Nanobody variants against a bacterial SCP orthologue domain-containing protein

Target sequence: MPARLKVLTAAELESADTKARVKHYLAVLETRAPGKSVEVRVPPFAAVQAIPGVRHTRGTPPAVVETDAETWLAVATGRTTWAEAVDSGKVAASGERTDLTPYLPLTEGTAP

Starting nanobody (VHH) sequence: QVQLQESGGGLVQPGGSLRLSCAASGFPVSTYYMSWVRQAPGEGREWVSGIMGRTGTTDYADSVKGRFTIARDNVKNTLYLLMDSLKSDDTAVYYCAKLDFTYGGFDLDKDWSWGQGTQVTVSS

Here is the predicted structure of the unmutated complex.
């Protein structure tokens, strides 16, 4: 069983390296938008399944978002908008529900 | 079926340069996240650099940023690491690694396919 990614405290984040920060924001997304409709990959560090899905056709690839750590951290913290990241060619997004704009930035708000 | 073969390592003086190659077979390098990972004597493996399969975006560990360049040749199905300004701290076995993601197989575990490694020694 893979371990669930942990949301860090503010103190832990202050001293976190890139790997820990990537994992932290993926954990926040998973908590804020639980689901299995989109696989969000940030190689080499982590991936999660997230985002509520109404219908997933069996036998087709799941929706995928793939980006590098620097770009992920930029969108997660609001330094770059989702649209800017996609337009720059640094995010590969294919399939339904891959527009993450409604969930970003991941630095504010508490998911219910 | 997946095979990765590194080459190009050797003994080099500080400040020198090397180019590592990783000949891949069994999969196209253009569709997977590919990386270089190194392991110094008595230490764990350290990710060095990676290249995104779909976007071609490159990334680097802070310790090598500005000195190392990852590249690939999709026709030859080969990954490269161009290493400049080498330091004694760069001495390690360098591995080519493929992150094993597939559509429909995206569980939370991370699996890597590894090559045999090539030794880089920077004598000070």
């Amino acid at each position: 069983m893979p371990a669930r990614l942990k949301v860090l405290t503010a103190a832990e984040l202050e001293s976190a390296d890139t790997k820990a920060r990537v994992k932290h924001y993926l954990a926040v997304l998973e908590t804020r938008a639980p689901g299995k409709s989109v696989e969000v990959r940030v190689p080499p560090f982590a991936a999660v399944q997230a985002i509520p899905g109404v219908r997933h056709t069996r036998g087709t690839p799941p929706a995928v978002v793939e980006t590098d750590a620097e770009t992920w951290l930029a969108v997660a913290t609001g330094r770059t908008t989702w649209a800017e990241a996609v337009d720059s060619g640094k995010v590969a997004a294919s399939g339904e529900r891959t527009d993450l704009t409604p969930y970003l930035p991941l630095t504010e708000g508490t998911a219910p | 079926q997946v095979q990765l073969q590194e080459s190009g390592g050797g003994l080099v003086q500080p400040g020198g340069s090397l180019r590592l190659s990783c000949a891949a077979s069994g999969f196209p390098v253009s569709t997977y996240y590919m990386s270089w990972v190194r392991q110094a004597p008595g230490e764990g493996r350290e990710w060095v650099s990676g290249i995104m399969g779909r976007t071609g975006t490159t990334d680097y560990a802070d310790s090598v940023k500005g000195r190392f360049t990852i590249a690939r040749d999709n026709v030859k199905n080969t990954l490269y690491l161009l290493m400049d300004s080498l330091k004694s701290d760069d001495t390690a076995v360098y591995y080519c690694a493929k992150l094993d993601f597939t559509y429909g197989g995206f569980d939370l575990d991370k699996d890597w396919s590894w090559g045999q490694g090539t030794q880089v020694t920077v004598s000070s």

The site on this bacterial protein centres on two loop prolines, Pro43 and Pro44, which the binder surrounds with Tyr33, Trp47, Met52, Leu99 and Trp112. CDR2 extends over target Glu66, Thr67, Asp68 and Ala92, while Phe101 of CDR3 lies against target Arg41. Numbering is sequential along each chain and follows no antibody scheme. All structures and outcomes here are computed, and none has been confirmed by experiment. Each variant is made from, and compared with, the best design so far, called the parent.

1. Thr57Val, Phe101Tyr and Phe106Tyr together are predicted to boost binding. The pose shifts, and binder residue 106, previously without a steady partner, meets target Pro2 and Arg4, hydrogen bonding to the latter. Binder Tyr101 stays against target Arg41, while binder Val57 only grazes target Asp68 and Lys90. No edit can be credited alone, and all three pass into the new parent.

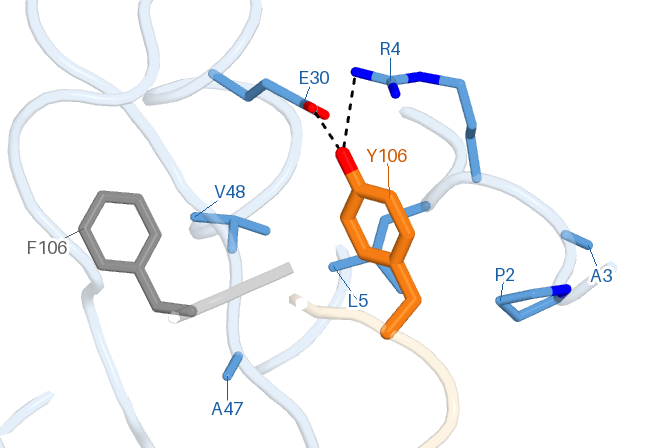
Phe106Tyr near target Pro2 and Arg4, with the old binder laid onto the new pose, the old side chain gray, the new one orange and target residues blue. Dashes in these pictures mark polar contacts in a single prediction; the description keeps to bonds found in a majority of the models.

2. With Tyr33Asn, Thr55Asn and Gly105Ala, computed binding goes down sharply. In the parent, binder Tyr33 covers the target's proline pair, Thr55 rests on target Lys90 and Ala92, and Gly105 brushes target Glu39 and Ala47. The variant cannot be placed reliably. Losing the aromatic ring over the prolines is a plausible cause, but the edits are not separated here.

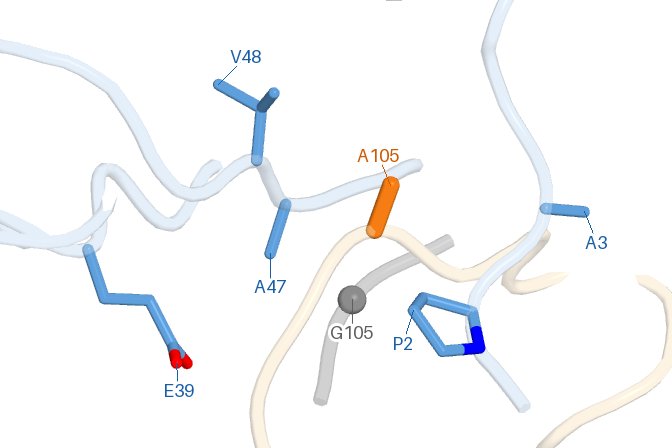
Gly105Ala, shown with target Glu39, Ala47 and Val48.

3. Tyr101Leu is predicted to diminish binding greatly. The parent's ring lies against target Arg41, and with leucine no dependable complex emerges. Phenylalanine and tyrosine both make this contact, which suggests that the arginine favors a flat aromatic face over a shorter, branched side chain.

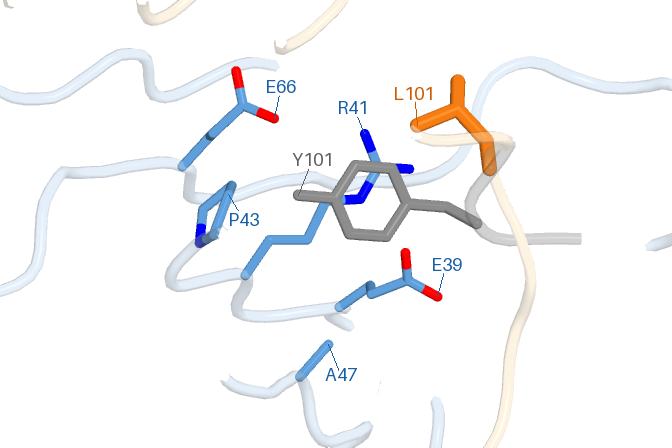
Tyr101Leu beside target Arg41, Pro43 and Glu66.

4. Computed binding goes down with Thr102Gln. Neither side chain at this CDR3 position holds a lasting contact with the target, so the contacts do not explain the loss. The β-branched threonine may help shape the loop.

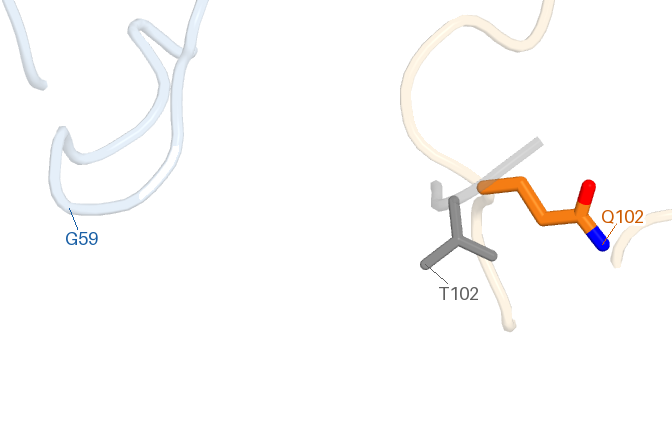
Thr102Gln, with target Gly59 drawn.

5. Asp109Glu leaves computed binding essentially unchanged. The longer side chain forms a salt bridge with target Lys19, where aspartate has no steady partner. An exposed ion pair often barely repays the cost of shedding water and ordering flexible side chains, which may be the case here. The parent keeps Asp109.

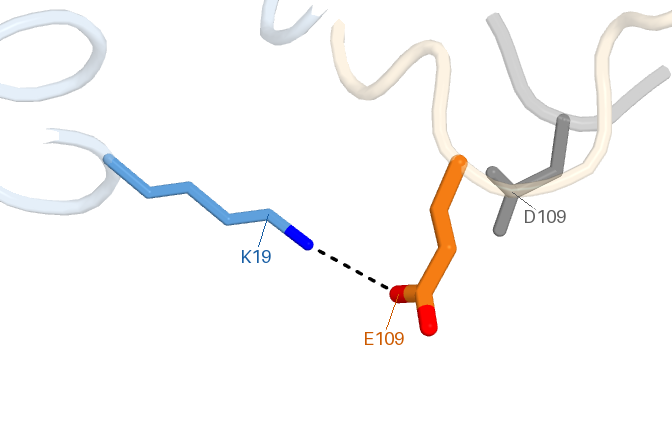
Asp109Glu and target Lys19.

6. Tyr33Met sends computed binding far down. The CDR1 tyrosine sits on target Pro43 and Pro44, whereas the methionine variant finds no convincing orientation. Aromatic rings stack well against proline, and a flexible hydrophobic chain is apparently no substitute.

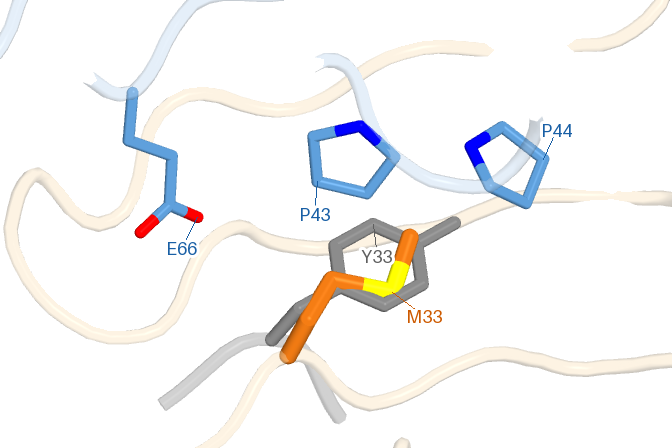
Tyr33Met next to target Pro43, Pro44 and Glu66.

7. Gly105Asp is predicted to boost binding. Where glycine only skims the target, aspartate lies against Lys23 on a target helix and forms a salt bridge with it. The pose also shifts: binder Tyr103 gains target Val48, binder Tyr106 gains target Pro44, and binder Gly104 makes a backbone hydrogen bond with target Ala47, while binder Leu108 leaves target Phe45 and Ala46. The benefit may owe as much to this reseating of CDR3 as to the charge. This variant becomes the parent.

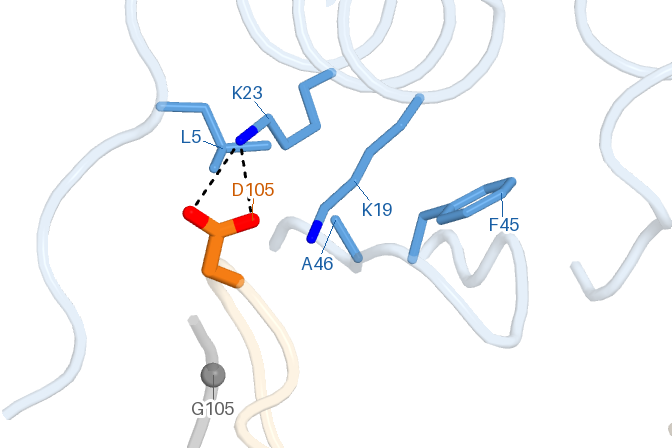
Gly105Asp with target Lys19, Lys23 and Phe45, the old binder laid onto the new pose.

8. Met52Lys is predicted to diminish binding severely. The CDR2 methionine fits against target Pro43, Glu66, Thr67 and Asp68, and the lysine variant has no reliable placement. Despite the two nearby acids, the position seems to call for nonpolar packing, with a partly buried charge costing more than it returns.

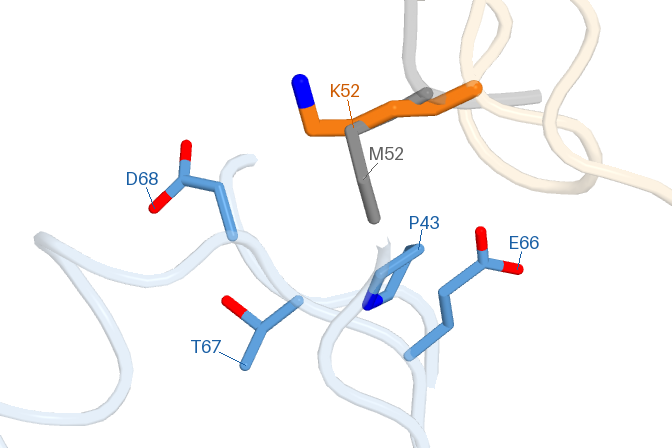
Met52Lys among target Pro43, Glu66, Thr67 and Asp68.

9. When Met52Tyr, Thr55Asp and Tyr103Leu are combined, computed binding goes down. Binder Tyr52 hydrogen bonds to the backbone of target Pro43 but lacks methionine's contacts with target Glu66 and Thr67. Binder residue 55 gives up target Lys90, Val91 and Ala92 and brings a like charge close to target Asp68. Binder residue 103 trades target Pro2 for Glu39. The repulsion looks unfavorable, though this variant cannot apportion the loss.

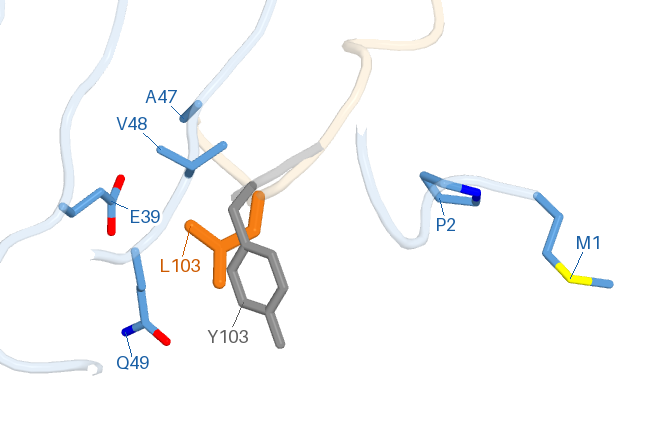
Tyr103Leu, shown with target Pro2, Glu39, Val48 and Gln49.

10. Met52Tyr alone is also predicted to diminish binding. It again hydrogen bonds to the backbone of target Pro43 and loses its packing on target Glu66, and binder Arg54 now approaches the like charge of target Arg41. A rigid ring probably follows this surface less well than methionine does, even with the added hydrogen bond.

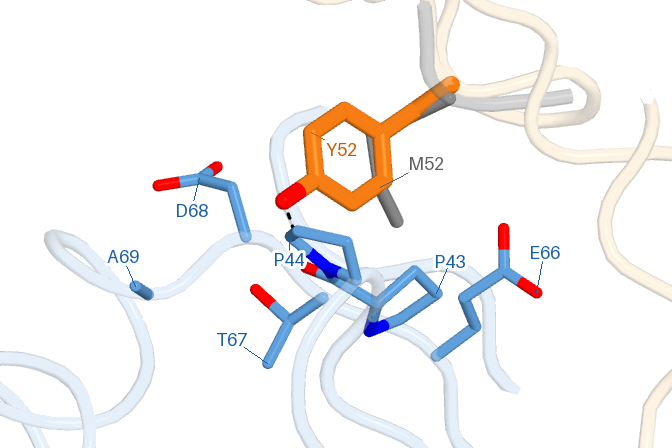
Met52Tyr with target Pro43, Glu66, Thr67 and Asp68.

11. With Tyr103Leu alone, computed binding goes up. Leucine keeps the contacts along the target strand at Ala47, Val48 and Gln49, and exchanges target Pro2 for Glu39. A compact aliphatic group appears to sit better on this strand surface, a benefit presumably masked by the other edits in variant 9. Leu103 is carried forward in the new parent.

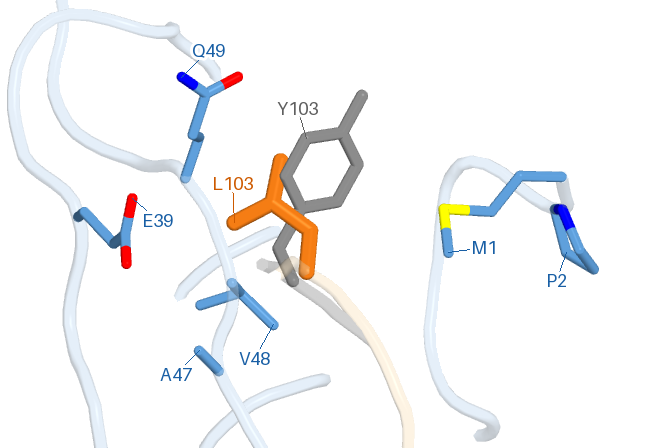
Tyr103Leu beside target Glu39, Ala47, Val48 and Gln49.

12. Tyr106Ile is predicted to diminish binding markedly. The parent's tyrosine now runs along target Pro44, Phe45, Ala46 and Ala47, with a backbone hydrogen bond to Phe45. Isoleucine keeps that bond but loses target Ala47, and binder Tyr101 stops packing against target Glu66. The backbone pairing thus seems insufficient without the particular fit of tyrosine.

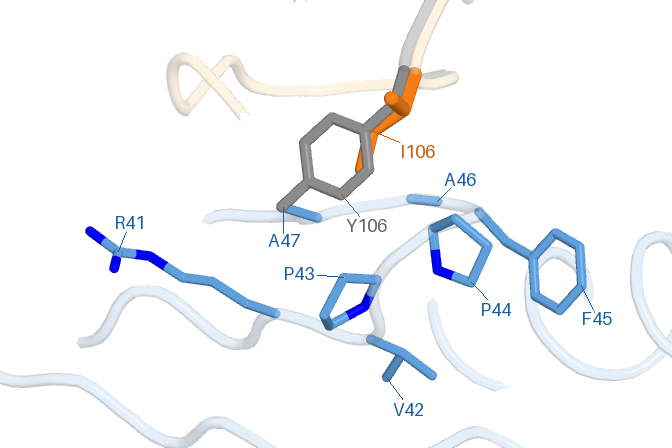
Tyr106Ile along the target stretch from Arg41 to Ala47.

13. Asp105Ser makes no appreciable difference to computed binding. Serine still lies against target Lys23 and replaces the salt bridge with a hydrogen bond. This suggests that a small polar partner for the lysine is enough, and that the gain in variant 7 does not require a charge. Asp105 stays in the parent.

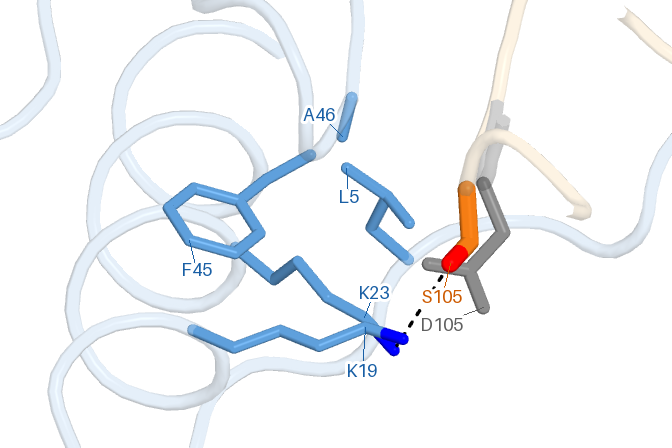
Asp105Ser near target Lys19, Lys23 and Phe45.

14. Computed binding holds about level with Val57Trp. Valine touches target Asp68 and Lys90, while tryptophan keeps only Asp68, and binder Thr55 loses target Lys90 and Val91. This edge of the interface appears to tolerate bulk without rewarding it, and the edit is not kept.

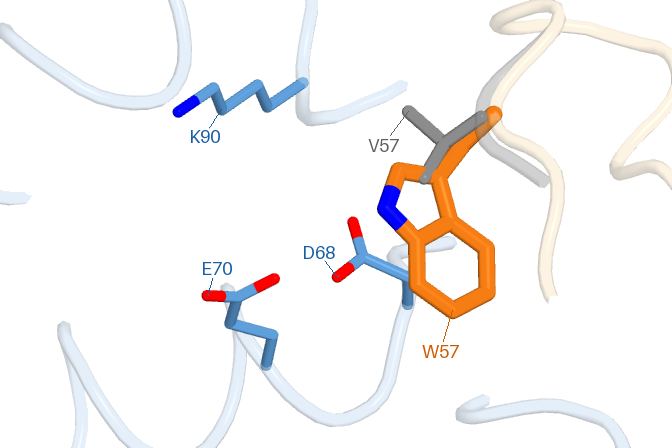
Val57Trp with target Asp68, Glu70 and Lys90.

15. Arg54Met is predicted to diminish binding. Both side chains rest on target Ala92, so the local contact does not account for the difference, although binder Tyr101 loses its packing on target Glu66. The arginine's charge might help position CDR2 beside that acidic residue.

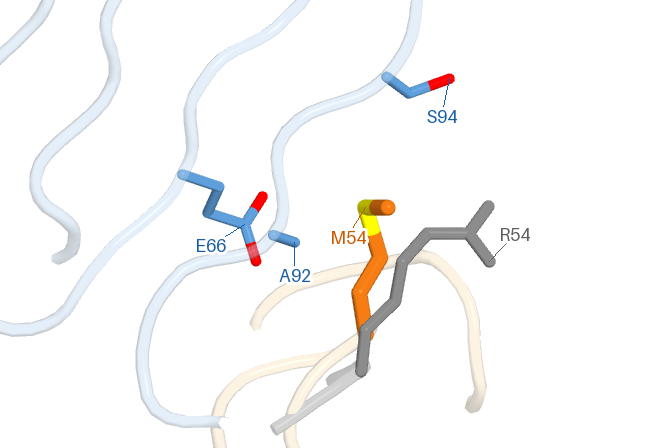
Arg54Met near target Glu66, Ala92 and Ser94.

16. Leu103Asp drives computed binding steeply down. Aspartate holds none of leucine's contacts with target Glu39, Ala47, Val48 and Gln49, probably because it offers little nonpolar surface and is repelled by Glu39. The pose shifts, separating binder Tyr101 from target Glu66 and binder Val57 from target Asp68. Binder Arg54 gains a backbone hydrogen bond to target Glu66 but also nears the positive target Arg41.

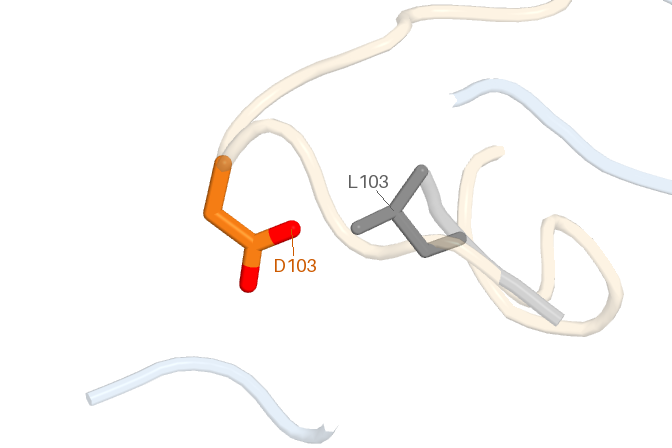
Leu103Asp, with the old binder laid onto the new pose and no target residue drawn.

17. Tyr106Phe, which removes only a hydroxyl, is predicted to diminish binding greatly. Phenylalanine retains the packing from target Pro44 to Ala47 and the backbone bond to target Phe45, while binder Tyr101 loses its packing on target Glu66. These contacts do not explain so large an effect. The hydroxyl seems to matter, although no specific partner for it is evident.

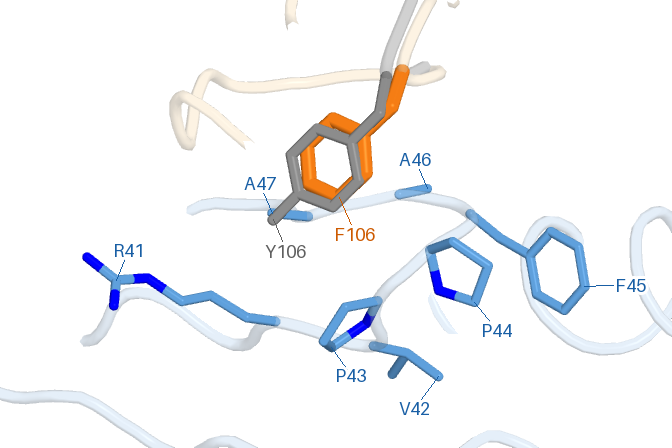
Tyr106Phe beside target Pro44, Phe45, Ala46 and Ala47.

18. Computed binding goes down with Gly104Ser. The glycine's backbone hydrogen bond to target Ala47 disappears and the pose shifts. Binder Tyr106 takes over the pairing with that alanine, but binder Thr55, Val57 and Tyr101 lose their packing on target Lys90, Asp68 and Glu66, respectively. Glycine probably allows a backbone conformation or close approach that a side chain hinders.

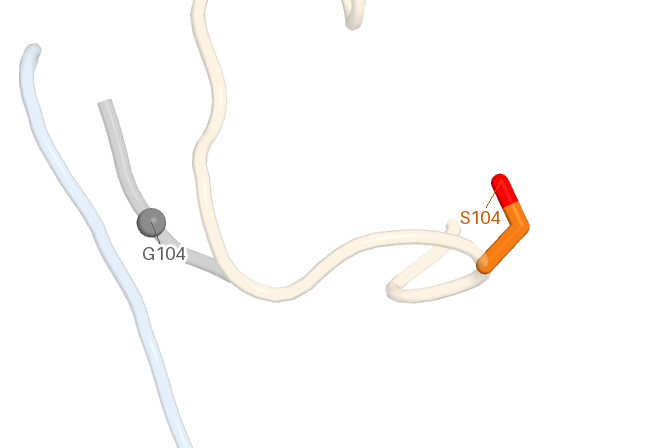
Gly104Ser, with the old binder laid onto the new pose and no target residue drawn.

19. Together, Tyr33Asn, Gly104Leu and Tyr106Phe are predicted to diminish binding drastically. No trustworthy pose remains. The edits remove the CDR1 ring over the target's prolines, the glycine that pairs with target Ala47 and the hydroxyl of binder Tyr106. Each position is sensitive when edited alone, so all three may contribute, in unknown shares.

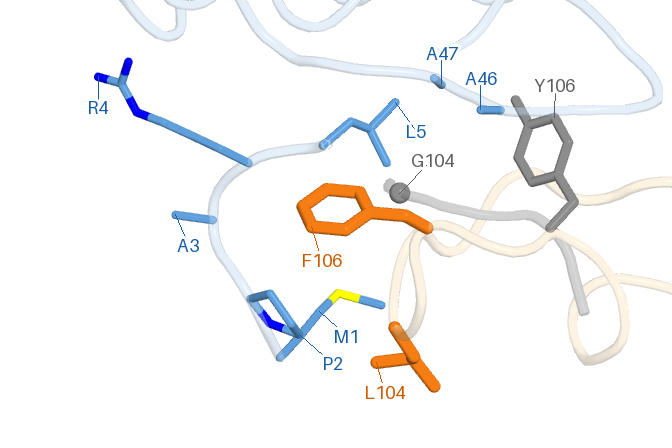
Tyr106Phe and Gly104Leu with target Leu5, Ala46 and Ala47, the variant laid onto the earlier design's pose.

The best design overall is variant 11, which carries Thr57Val, Phe101Tyr, Tyr103Leu, Gly105Asp and Phe106Tyr. Its computed binding is far above that of the starting nanobody, and its interface is predicted with confidence.

Final sequence: QVQLQESGGGLVQPGGSLRLSCAASGFPVSTYYMSWVRQAPGEGREWVSGIMGRTGVTDYADSVKGRFTIARDNVKNTLYLLMDSLKSDDTAVYYCAKLDYTLGDYDLDKDWSWGQGTQVTVSS

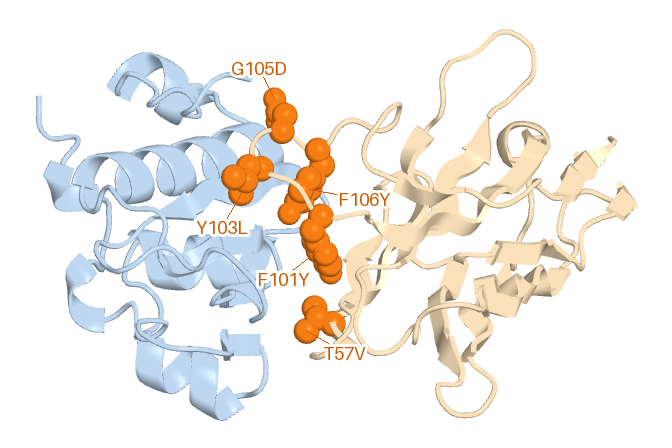
The whole final complex, with the target pale blue, the binder pale orange and the side chains that differ from the start as orange spheres.

The predictions favor a binder that covers target Pro43 and Pro44 and lays CDR3 along the adjoining strand, from Phe45 to Gln49. Over the prolines, they prefer an aromatic Tyr33 and a flexible, uncharged Met52, with binder Leu99 and Trp112 adding contacts that no edit tests. In CDR3, they favor Tyr101 against target Arg41 and Glu66, a compact hydrophobic Leu103 on the strand, and Gly104 and Tyr106 paired with the backbone of target Ala47 and Phe45. Binder position 105 suits a small polar residue, aspartate or serine, facing target Lys23. At binder position 54, arginine fares better than methionine, while positions 57 and 109 tolerate the single edits tried.

The predictions argue against removing the binder's rings at 33 or 101, putting lysine or tyrosine at 52, placing an acid at 103, adding a side chain at 104, or replacing Tyr106 even with phenylalanine. They also prefer threonine to glutamine at 102, despite its lack of steady contact. An added salt bridge or hydrogen bond does not by itself raise computed binding, and several weaker variants lose the packing of binder Tyr101 on target Glu66 through an edit elsewhere, so the seating of the whole loop appears to matter alongside each local contact.